The target is a DUF7674 domain-containing protein from Actinomycetes.

Target sequence: MGDWRTRASALLPELSAVVERESWSCHVFLSELWQLAAEAHRAGDDDVLGRVYGFAHWCFQQPEQFLANASVVSFYEHVFDEWELRDEVAPWLPAEVVDKVRPLWEWRWPAERLSEVDQLLGATPPPGRNAV

Starting minibinder sequence: MTPEEELKEALKGVDTKEELEFIKEVFRDVGESKGLSPEQKFDYLINGLYILSQEGKLSIKAFQAMKDFLKENREDIDEVIELMEEVEN

A model of the two together, with the target as the first chain:
């Protein structure tokens, strides 16, 4: 099963059916993880949000390039896809993640959206910094 | 559209022969790997293409076009790998 599957099952029981599908890709799981995050943002469910963003950041921090890269292209690239949630999303993004994902956003977005995201991220301290 | 038609559309995002050759190399390497499930092939293709982009060998434009194509054709990955071998420079 791989290390991320065991951790995902323990941390995110809401997605256990996704994990239990044999041979499911980590890219597909991370896309489903974003869908759960979007629902949690709409519901104001800070417990789910903490576990979702904690798992994504754990993936990003892994020395294994495969999993870290998957977190960028399948989770973090998409966190502003539901534009109405942007104010809720912005505080959750660490600066090192933003640096890595920004080239993907620059290609997809018009300059106006990119500028607004830059302002949101400049006004909001990253979650978890010195908070632990 | 068929996977072949979608591949041709996605390759419009690939501007140079050099980029196409790097893409074909990633697809060939994954296709020649033994013991990979279709889901693992999908993951390795996306990761391999993103690595090319990080190395400056593939533009972000080409990477995004290929990523979108792979996501739309996830259930036909073995066919897609064979189709890519047939693409001419």
């Amino acid at each position: 099963m791989g290390d991320w599957r065991t951790r995902a099952s323990a941390l995110l029981p809401e997605l256990s059916a996704v994990v239990e599908r044999e041979s499911w890709s980590c890219h597909v799981f991370l896309s489903e993880l974003w869908q759960l995050a979007a629902e949690a943002h709409r519901a104001g469910d800070d417990d789910v949000l903490g576990r979702v963003y904690g798992f994504a950041h754990w993936c990003f921090q892994q020395p294994e390039q495969f999993l870290a890269n998957a977190s960028v292209v399948s989770f973090y690239e998409h966190v502003f896809d539901e534009w109405e949630l942007r104010d809720e999303v912005a505080p959750w993004l660490p600066a090192e993640v933003v640096d890595k994902v920004r080239p993907l956003w620059e290609w997809r977005w018009p300059a106006e959206r990119l500028s607004e995201v830059d302002q949101l991220l400049g006004a909001t301290p990253p979650p978890g910094r010195n908070a632990v | 559209m068929t996977p072949e038609e979608e591949l041709k559309e996605a390759l419009k995002g690939v501007d140079t022969k050099e980029e196409l050759e790097f893409i074909k190399e990633v697809f060939r390497d994954v296709g020649e790997s033994k013991g990979l499930s279709p889901e693992q092939k999908f993951d390795y293709l996306i990761n391999g293409l993103y690595i090319l982009s990080q190395e400056g060998k593939l533009s972000i434009k080409a990477f995004q076009a290929m990523k979108d194509f792979l996501k739309e054709n996830r259930e036909d990955i073995d066919e897609v790998i064979e189709l890519m071998e047939e693409v001419e420079n």

All structures and binding outcomes here are computed from modelled interfaces, not measured.

## Phe63Glu and Arg74Lys

Does pairing Phe63Glu with Arg74Lys sacrifice binding strength? Yes, predicted strength falls sharply. In the starting binder, Phe63 on helix 4 rests against the target's Val73 and Leu104, while loop residue Arg74 touches the target's Val28. The variant cannot be placed reliably on the target. A charge in that greasy patch is a plausible culprit, but the two substitutions are not separated. The starting design remains the incumbent, our best so far.

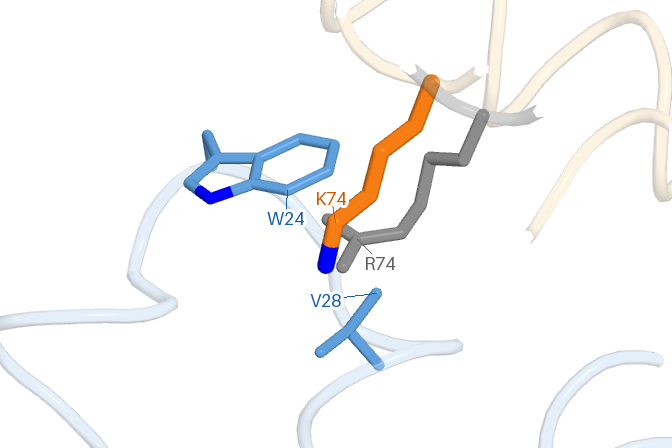
Arg74Lys, with the old side chain in gray, the new one in orange, and target residues Trp24 and Val28 in blue. In every panel, a dashed line is a polar contact in that particular model; the text follows the consensus of the predictions, so the two can differ.

## Tyr50Trp

Any binding penalty from Tyr50Trp? Yes, a penalty is predicted, so tyrosine stays. From helix 3, either ring lies against the target's Asn69, Val73 and Leu104. The larger tryptophan finds no new partner, and the contacts alone do not explain the loss.

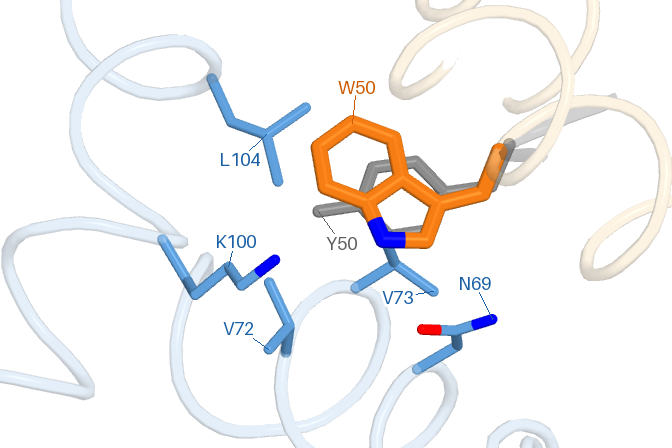
Tyr50Trp with target residues Asn69, Val72, Val73, Lys100 and Leu104.

## Phe63Val and Lys67Arg

What do Phe63Val and Lys67Arg do to affinity? They lower predicted affinity steeply, and neither is kept. The incumbent's Lys67, a turn along from Phe63, forms a salt bridge with the target's Glu77 and a hydrogen bond to its Val73 backbone. The variant has no dependable binding geometry. Valine may be too small to replace the ring, or arginine may fit poorly despite keeping the charge.

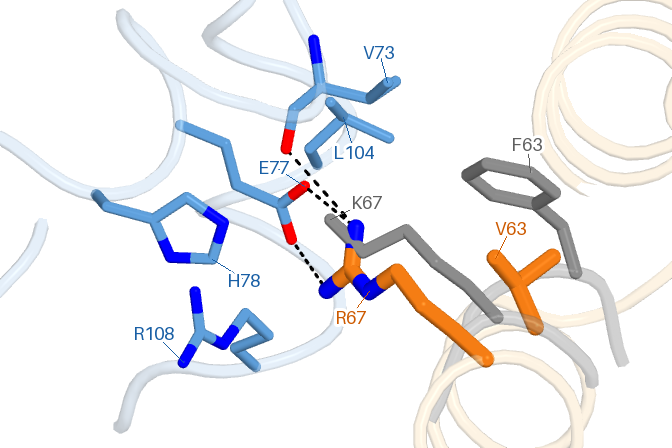
Phe63Val and Lys67Arg with target residues Val73, Glu77, His78, Leu104 and Arg108.

## Ile51Leu and Lys61Met

Is binding lower or higher after Ile51Leu and Lys61Met? Neither; it is predicted to be essentially the same, and the incumbent stands. On helix 3, either residue at 51 only grazes the target, while on helix 4, methionine leans on the target's Trp107 as lysine does. Elsewhere, binder Lys71 gains a hydrogen bond to target Ser31, and binder Gln64 loses one to target Arg108, perhaps an even trade.

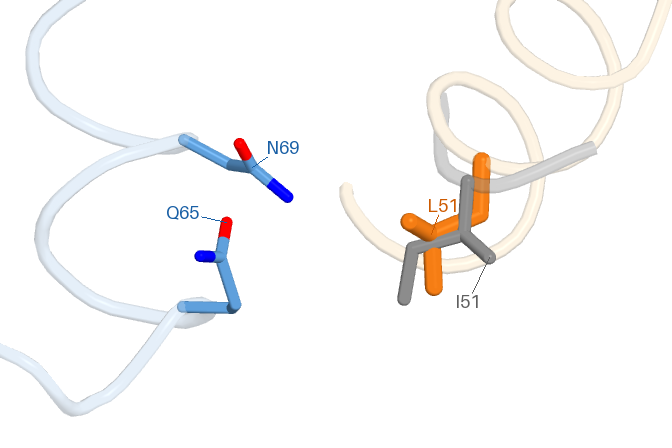
Ile51Leu with target residues Gln65 and Asn69.

## Asn47Glu and Lys71Phe

Stronger or weaker: which describes binding with Asn47Glu and Lys71Phe? Stronger, by prediction, and this variant becomes the incumbent. On helix 3, Asn47 hydrogen-bonds to the target's His27 and Phe66 backbone. Glutamate stays against Phe66 but bonds to the target's Asn69 instead. On helix 4, Lys71 hardly reaches the target, whereas phenylalanine settles against its His27.

Binder Phe42 also picks up target Val28, while binder Tyr50 lets go of target Leu104. The new hydrogen bond and the aromatic packing could each help, but the substitutions arrive together, so neither can claim the gain.

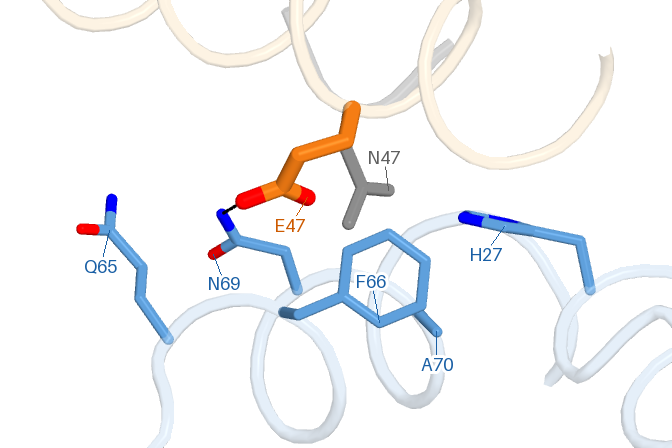
Asn47Glu with target residues His27, Gln65, Phe66, Asn69 and Ala70.

## Phe42Val

What would you expect Phe42Val to do to target engagement? Weaker engagement is predicted, so phenylalanine stays. Its ring reaches from helix 3 to the target's Val28, whereas valine makes no lasting contact. Valine is hydrophobic too but seems too short, and a new contact between binder Glu39 and target Trp24 does not make up the difference.

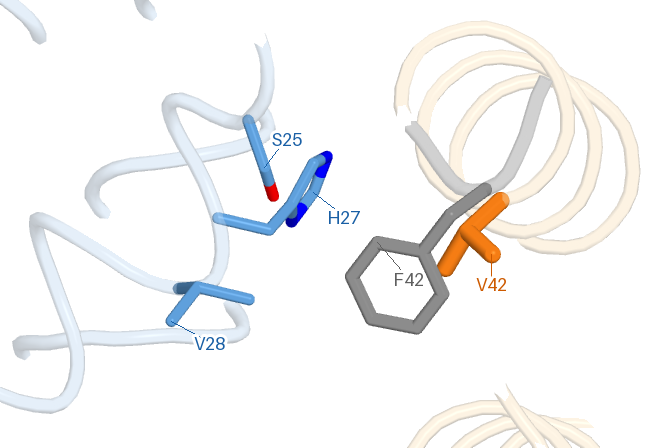
Phe42Val with target residues Ser25, His27 and Val28.

## Asp43Thr

Does Asp43Thr give up binding strength? Yes, the predicted loss is large, and the variant is dropped. Asp43 on helix 3 hydrogen-bonds to the target's Ser25 and Cys26 backbone while nestling against its Ser25, His27 and Phe66. Threonine retains only the bond to Ser25. Its single hydroxyl probably cannot stand in for the two oxygens of a carboxylate.

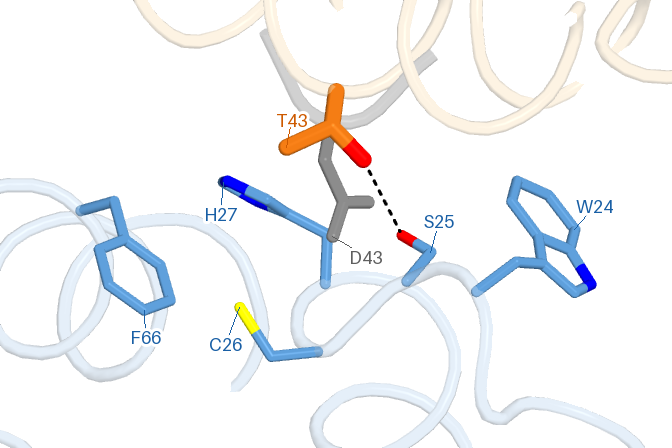
Asp43Thr with target residues Trp24, Ser25, Cys26, His27 and Phe66.

## Ile46Ala

Is there a binding penalty for Ile46Ala? Yes, a heavy one is predicted, and the incumbent holds. Ile46 on helix 3 presses against the target's His27, and with alanine no convincing complex emerges. Trimming the side chain to a methyl group likely leaves a gap beside the histidine ring.

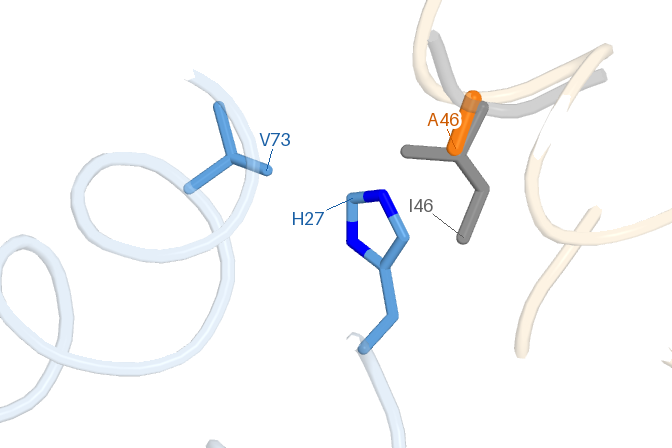
Ile46Ala with target residues His27 and Val73.

## Phe42Gln and Ile60Glu

How do Phe42Gln and Ile60Glu affect affinity? Computed affinity drops a long way, and both are discarded. In the incumbent, Phe42 meets the target's Val28, and Ile60 on helix 4 sits against the target's Pro103, Leu104 and Trp107. The variant's placement is uncertain. Both substitutions offer polar groups to nonpolar surfaces, so either or both could be responsible.

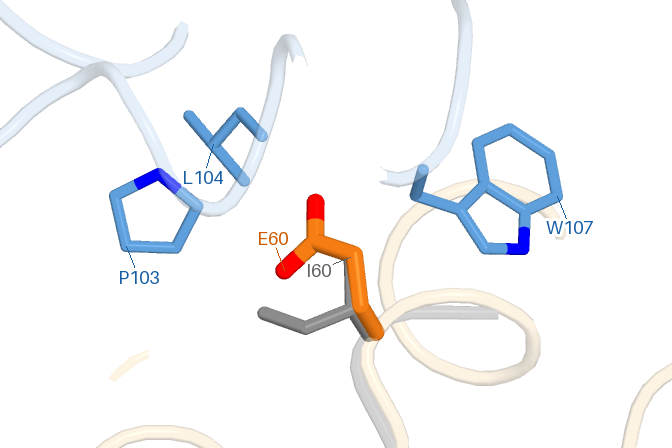
Ile60Glu, with the variant overlaid on the incumbent's pose, beside target residues Pro103, Leu104 and Trp107.

## Asp43Asn

Is binding lower or higher with Asp43Asn? Much lower in the prediction, so aspartate stays. Asparagine is nearly the same shape, yet the variant yields no trustworthy bound arrangement. It removes the charge and turns one hydrogen-bond acceptor into a donor. Together with the threonine result, this suggests that the target's Ser25 and Cys26 backbone favor a carboxylate.

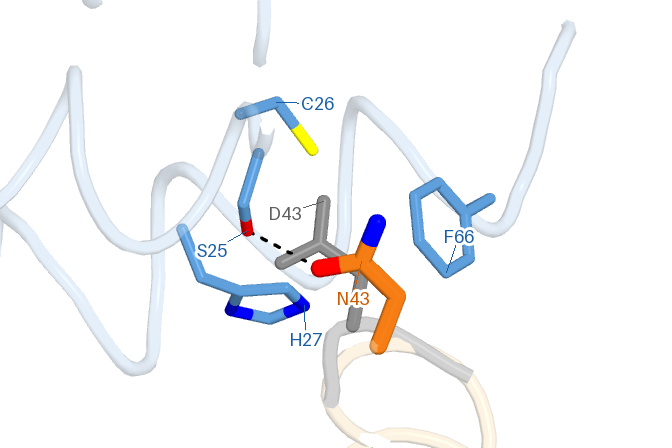
Asp43Asn with target residues Ser25, Cys26, His27 and Phe66.

## Tyr44Phe

Pick a word for the Tyr44Phe variant's binding: stronger or weaker? Neither; modelled binding is about equal, and tyrosine is retained. In the incumbent, this helix 3 residue only brushes the target's Phe66. Phenylalanine makes fuller contact to no clear benefit, which suggests that the hydroxyl matters little.

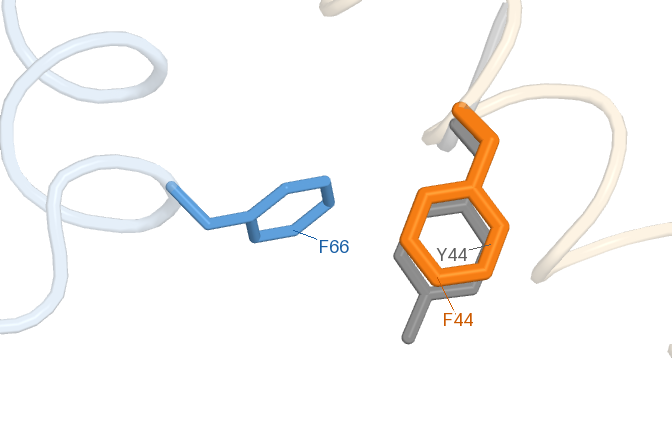
Tyr44Phe with target residue Phe66.

## Glu39Lys

Can you predict the consequence of Glu39Lys for engagement? No real change is expected, and the incumbent stays. Glu39 on helix 3 skims the target's Glu22, Trp24 and Ser25. Lysine forms a salt bridge with Glu22 and a hydrogen bond to the target's Arg21 backbone. At the interface's edge, these may be worth little more than the interactions with water they replace.

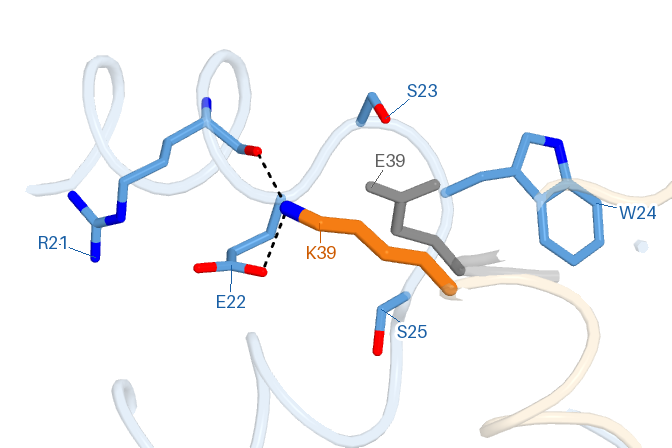
Glu39Lys with target residues Arg21, Glu22, Ser23, Trp24 and Ser25.

## Glu75Asp

Does Glu75Asp sacrifice binding strength? No, predicted strength improves, making this the new incumbent. The substitution shortens a loop side chain while keeping its charge. Neither version has a consistent contact with the target, so the contacts do not explain the gain.

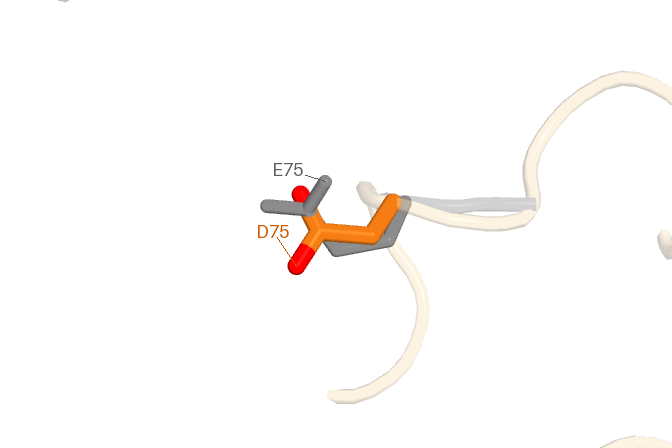
Glu75Asp, with no target residue near enough to draw.

## Phe63Trp

Any cost to binding from Phe63Trp? Yes, a large predicted cost, so the variant is set aside. Phenylalanine touches both Val73 and Leu104 on the target, while tryptophan keeps only Val73. Binder Glu39 also ends up near the similarly charged target Glu22. The bulkier ring probably fits poorly, and a site selective for size and hydrophobicity would also fit the earlier paired variants carrying valine or glutamate here.

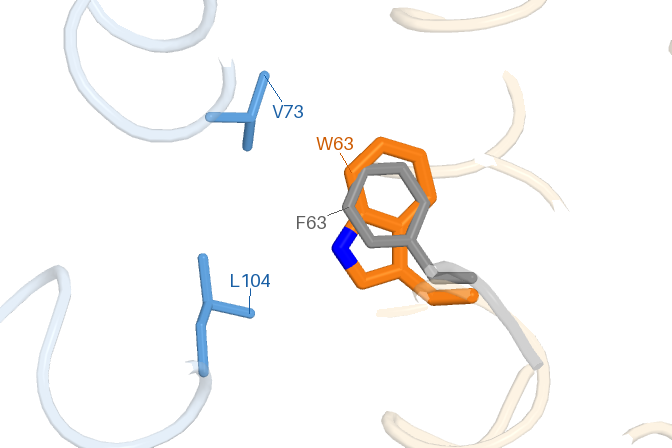
Phe63Trp with target residues Val73 and Leu104.

## Glu47Ile

What does Glu47Ile do to affinity? It lowers predicted affinity, and glutamate stays. Isoleucine touches the target's His27 and Ala70 as well as Phe66 and Asn69, but loses the hydrogen bond to Asn69. Among other shifts, binder Phe71 loses target His27, and binder Phe42 moves from target Val28 to His27. The extra packing apparently fails to repay the lost bond and the rearranged neighbors.

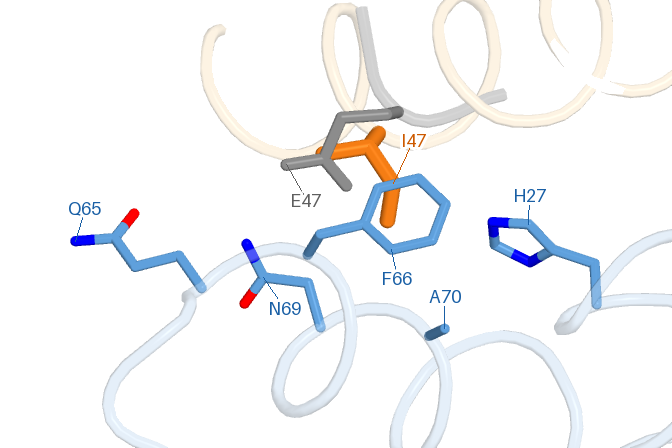
Glu47Ile with target residues His27, Gln65, Phe66, Asn69 and Ala70.

## Ile46Lys

Does binding end up lower or higher after Ile46Lys? Far lower, as computed, leaving the incumbent in place. Isoleucine offers the target's His27 a compact nonpolar surface, while the lysine variant finds no well-defined way to dock. Since alanine also fares badly, the position seems to need both bulk and hydrophobic character.

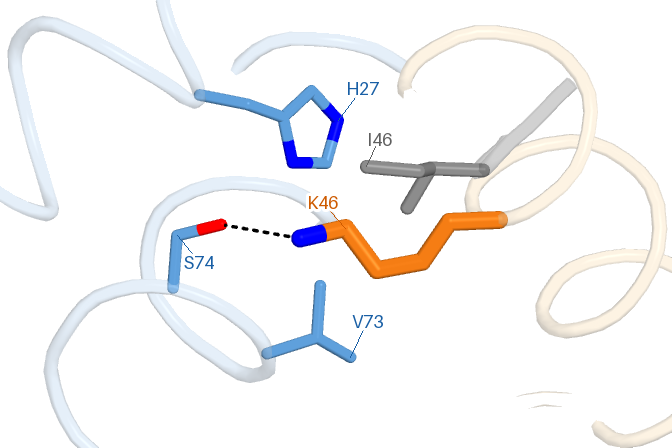
Ile46Lys with target residues His27, Val73 and Ser74.

## Gln64Glu

Which word fits binding with Gln64Glu, stronger or weaker? Stronger, by a wide predicted margin, and the variant takes over as incumbent. Gln64 on helix 4 hydrogen-bonds to the target's Glu77 and Leu104 backbone and lies against its Arg108. Glutamate trades these for contact with the target's Trp107 and sits near Glu77, normally an unfavorable pairing of charges.

Meanwhile, binder Lys67 is no longer close to the positive target Arg108. Relief of that repulsion may help, but the contacts do not readily account for so large a gain.

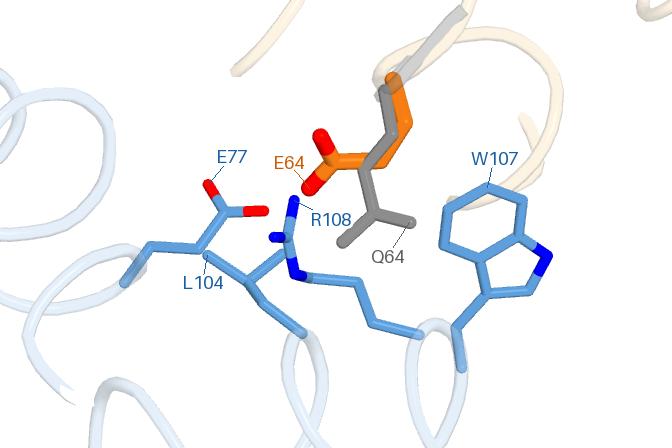
Gln64Glu with target residues Glu77, Leu104, Trp107 and Arg108.

## Lys67Leu

What is your forecast for engagement after Lys67Leu? It is predicted to be much weaker, so lysine is kept. In the incumbent, Lys67 lies along the target's Val73, hydrogen-bonds to that residue's backbone and to target His78, and forms a salt bridge with target Glu77. Leucine makes only glancing contact with Val73 and Glu77. Losing the charged amino group, and with it this whole polar network, is the likely cause.

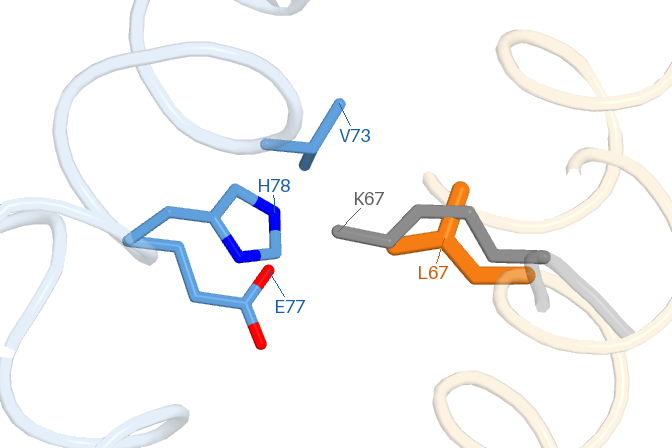
Lys67Leu with target residues Val73, Glu77 and His78.

## What this target wants

The best design is the Gln64Glu variant, which also carries Asn47Glu, Lys71Phe and Glu75Asp. Its interface is modelled with confidence, and its predicted binding is far better than the starting design's.

Final sequence: MTPEEELKEALKGVDTKEELEFIKEVFRDVGESKGLSPEQKFDYLIEGLYILSQEGKLSIKAFEAMKDFLFENRDDIDEVIELMEEVEN

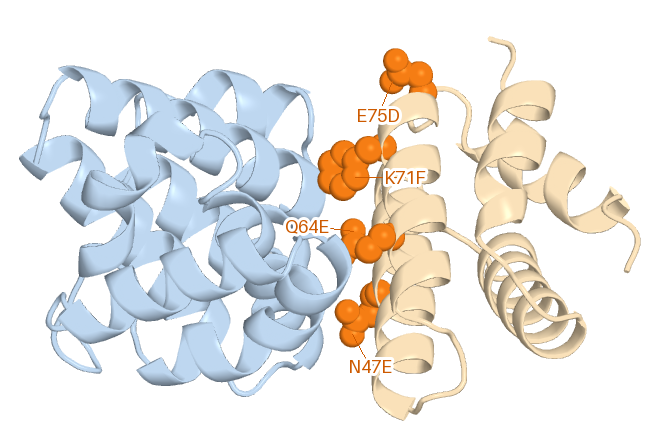
The final complex, with the target in pale blue, the binder in pale orange, and the side chains changed from the start as orange spheres.

The predictions favor an interface carried by binder helices 3 and 4. On helix 3, they favor aspartate at 43 for the target's Ser25 and Cys26 backbone, a bulky nonpolar isoleucine at 46 for its His27, and the reach of phenylalanine at 42 for its Val28. Glutamate does better than isoleucine at 47, and tyrosine better than tryptophan at 50.

On helix 4, they favor phenylalanine at 63 against the target's Val73, glutamate at 64 beside its Trp107, and lysine at 67 for its Glu77 and His78. Hydrophobic Ile60 and aromatic Phe71 look useful too, though each is tested only in a pair. Aspartate at loop position 75 helps for reasons that remain unclear.

The substitutions tried at binder positions 39, 44, 51 and 61 make little predicted difference. What the predictions disfavor is shrinking or charging the hydrophobic anchors, enlarging the rings at 50 or 63 to tryptophan, and removing the charged groups of Asp43 or Lys67.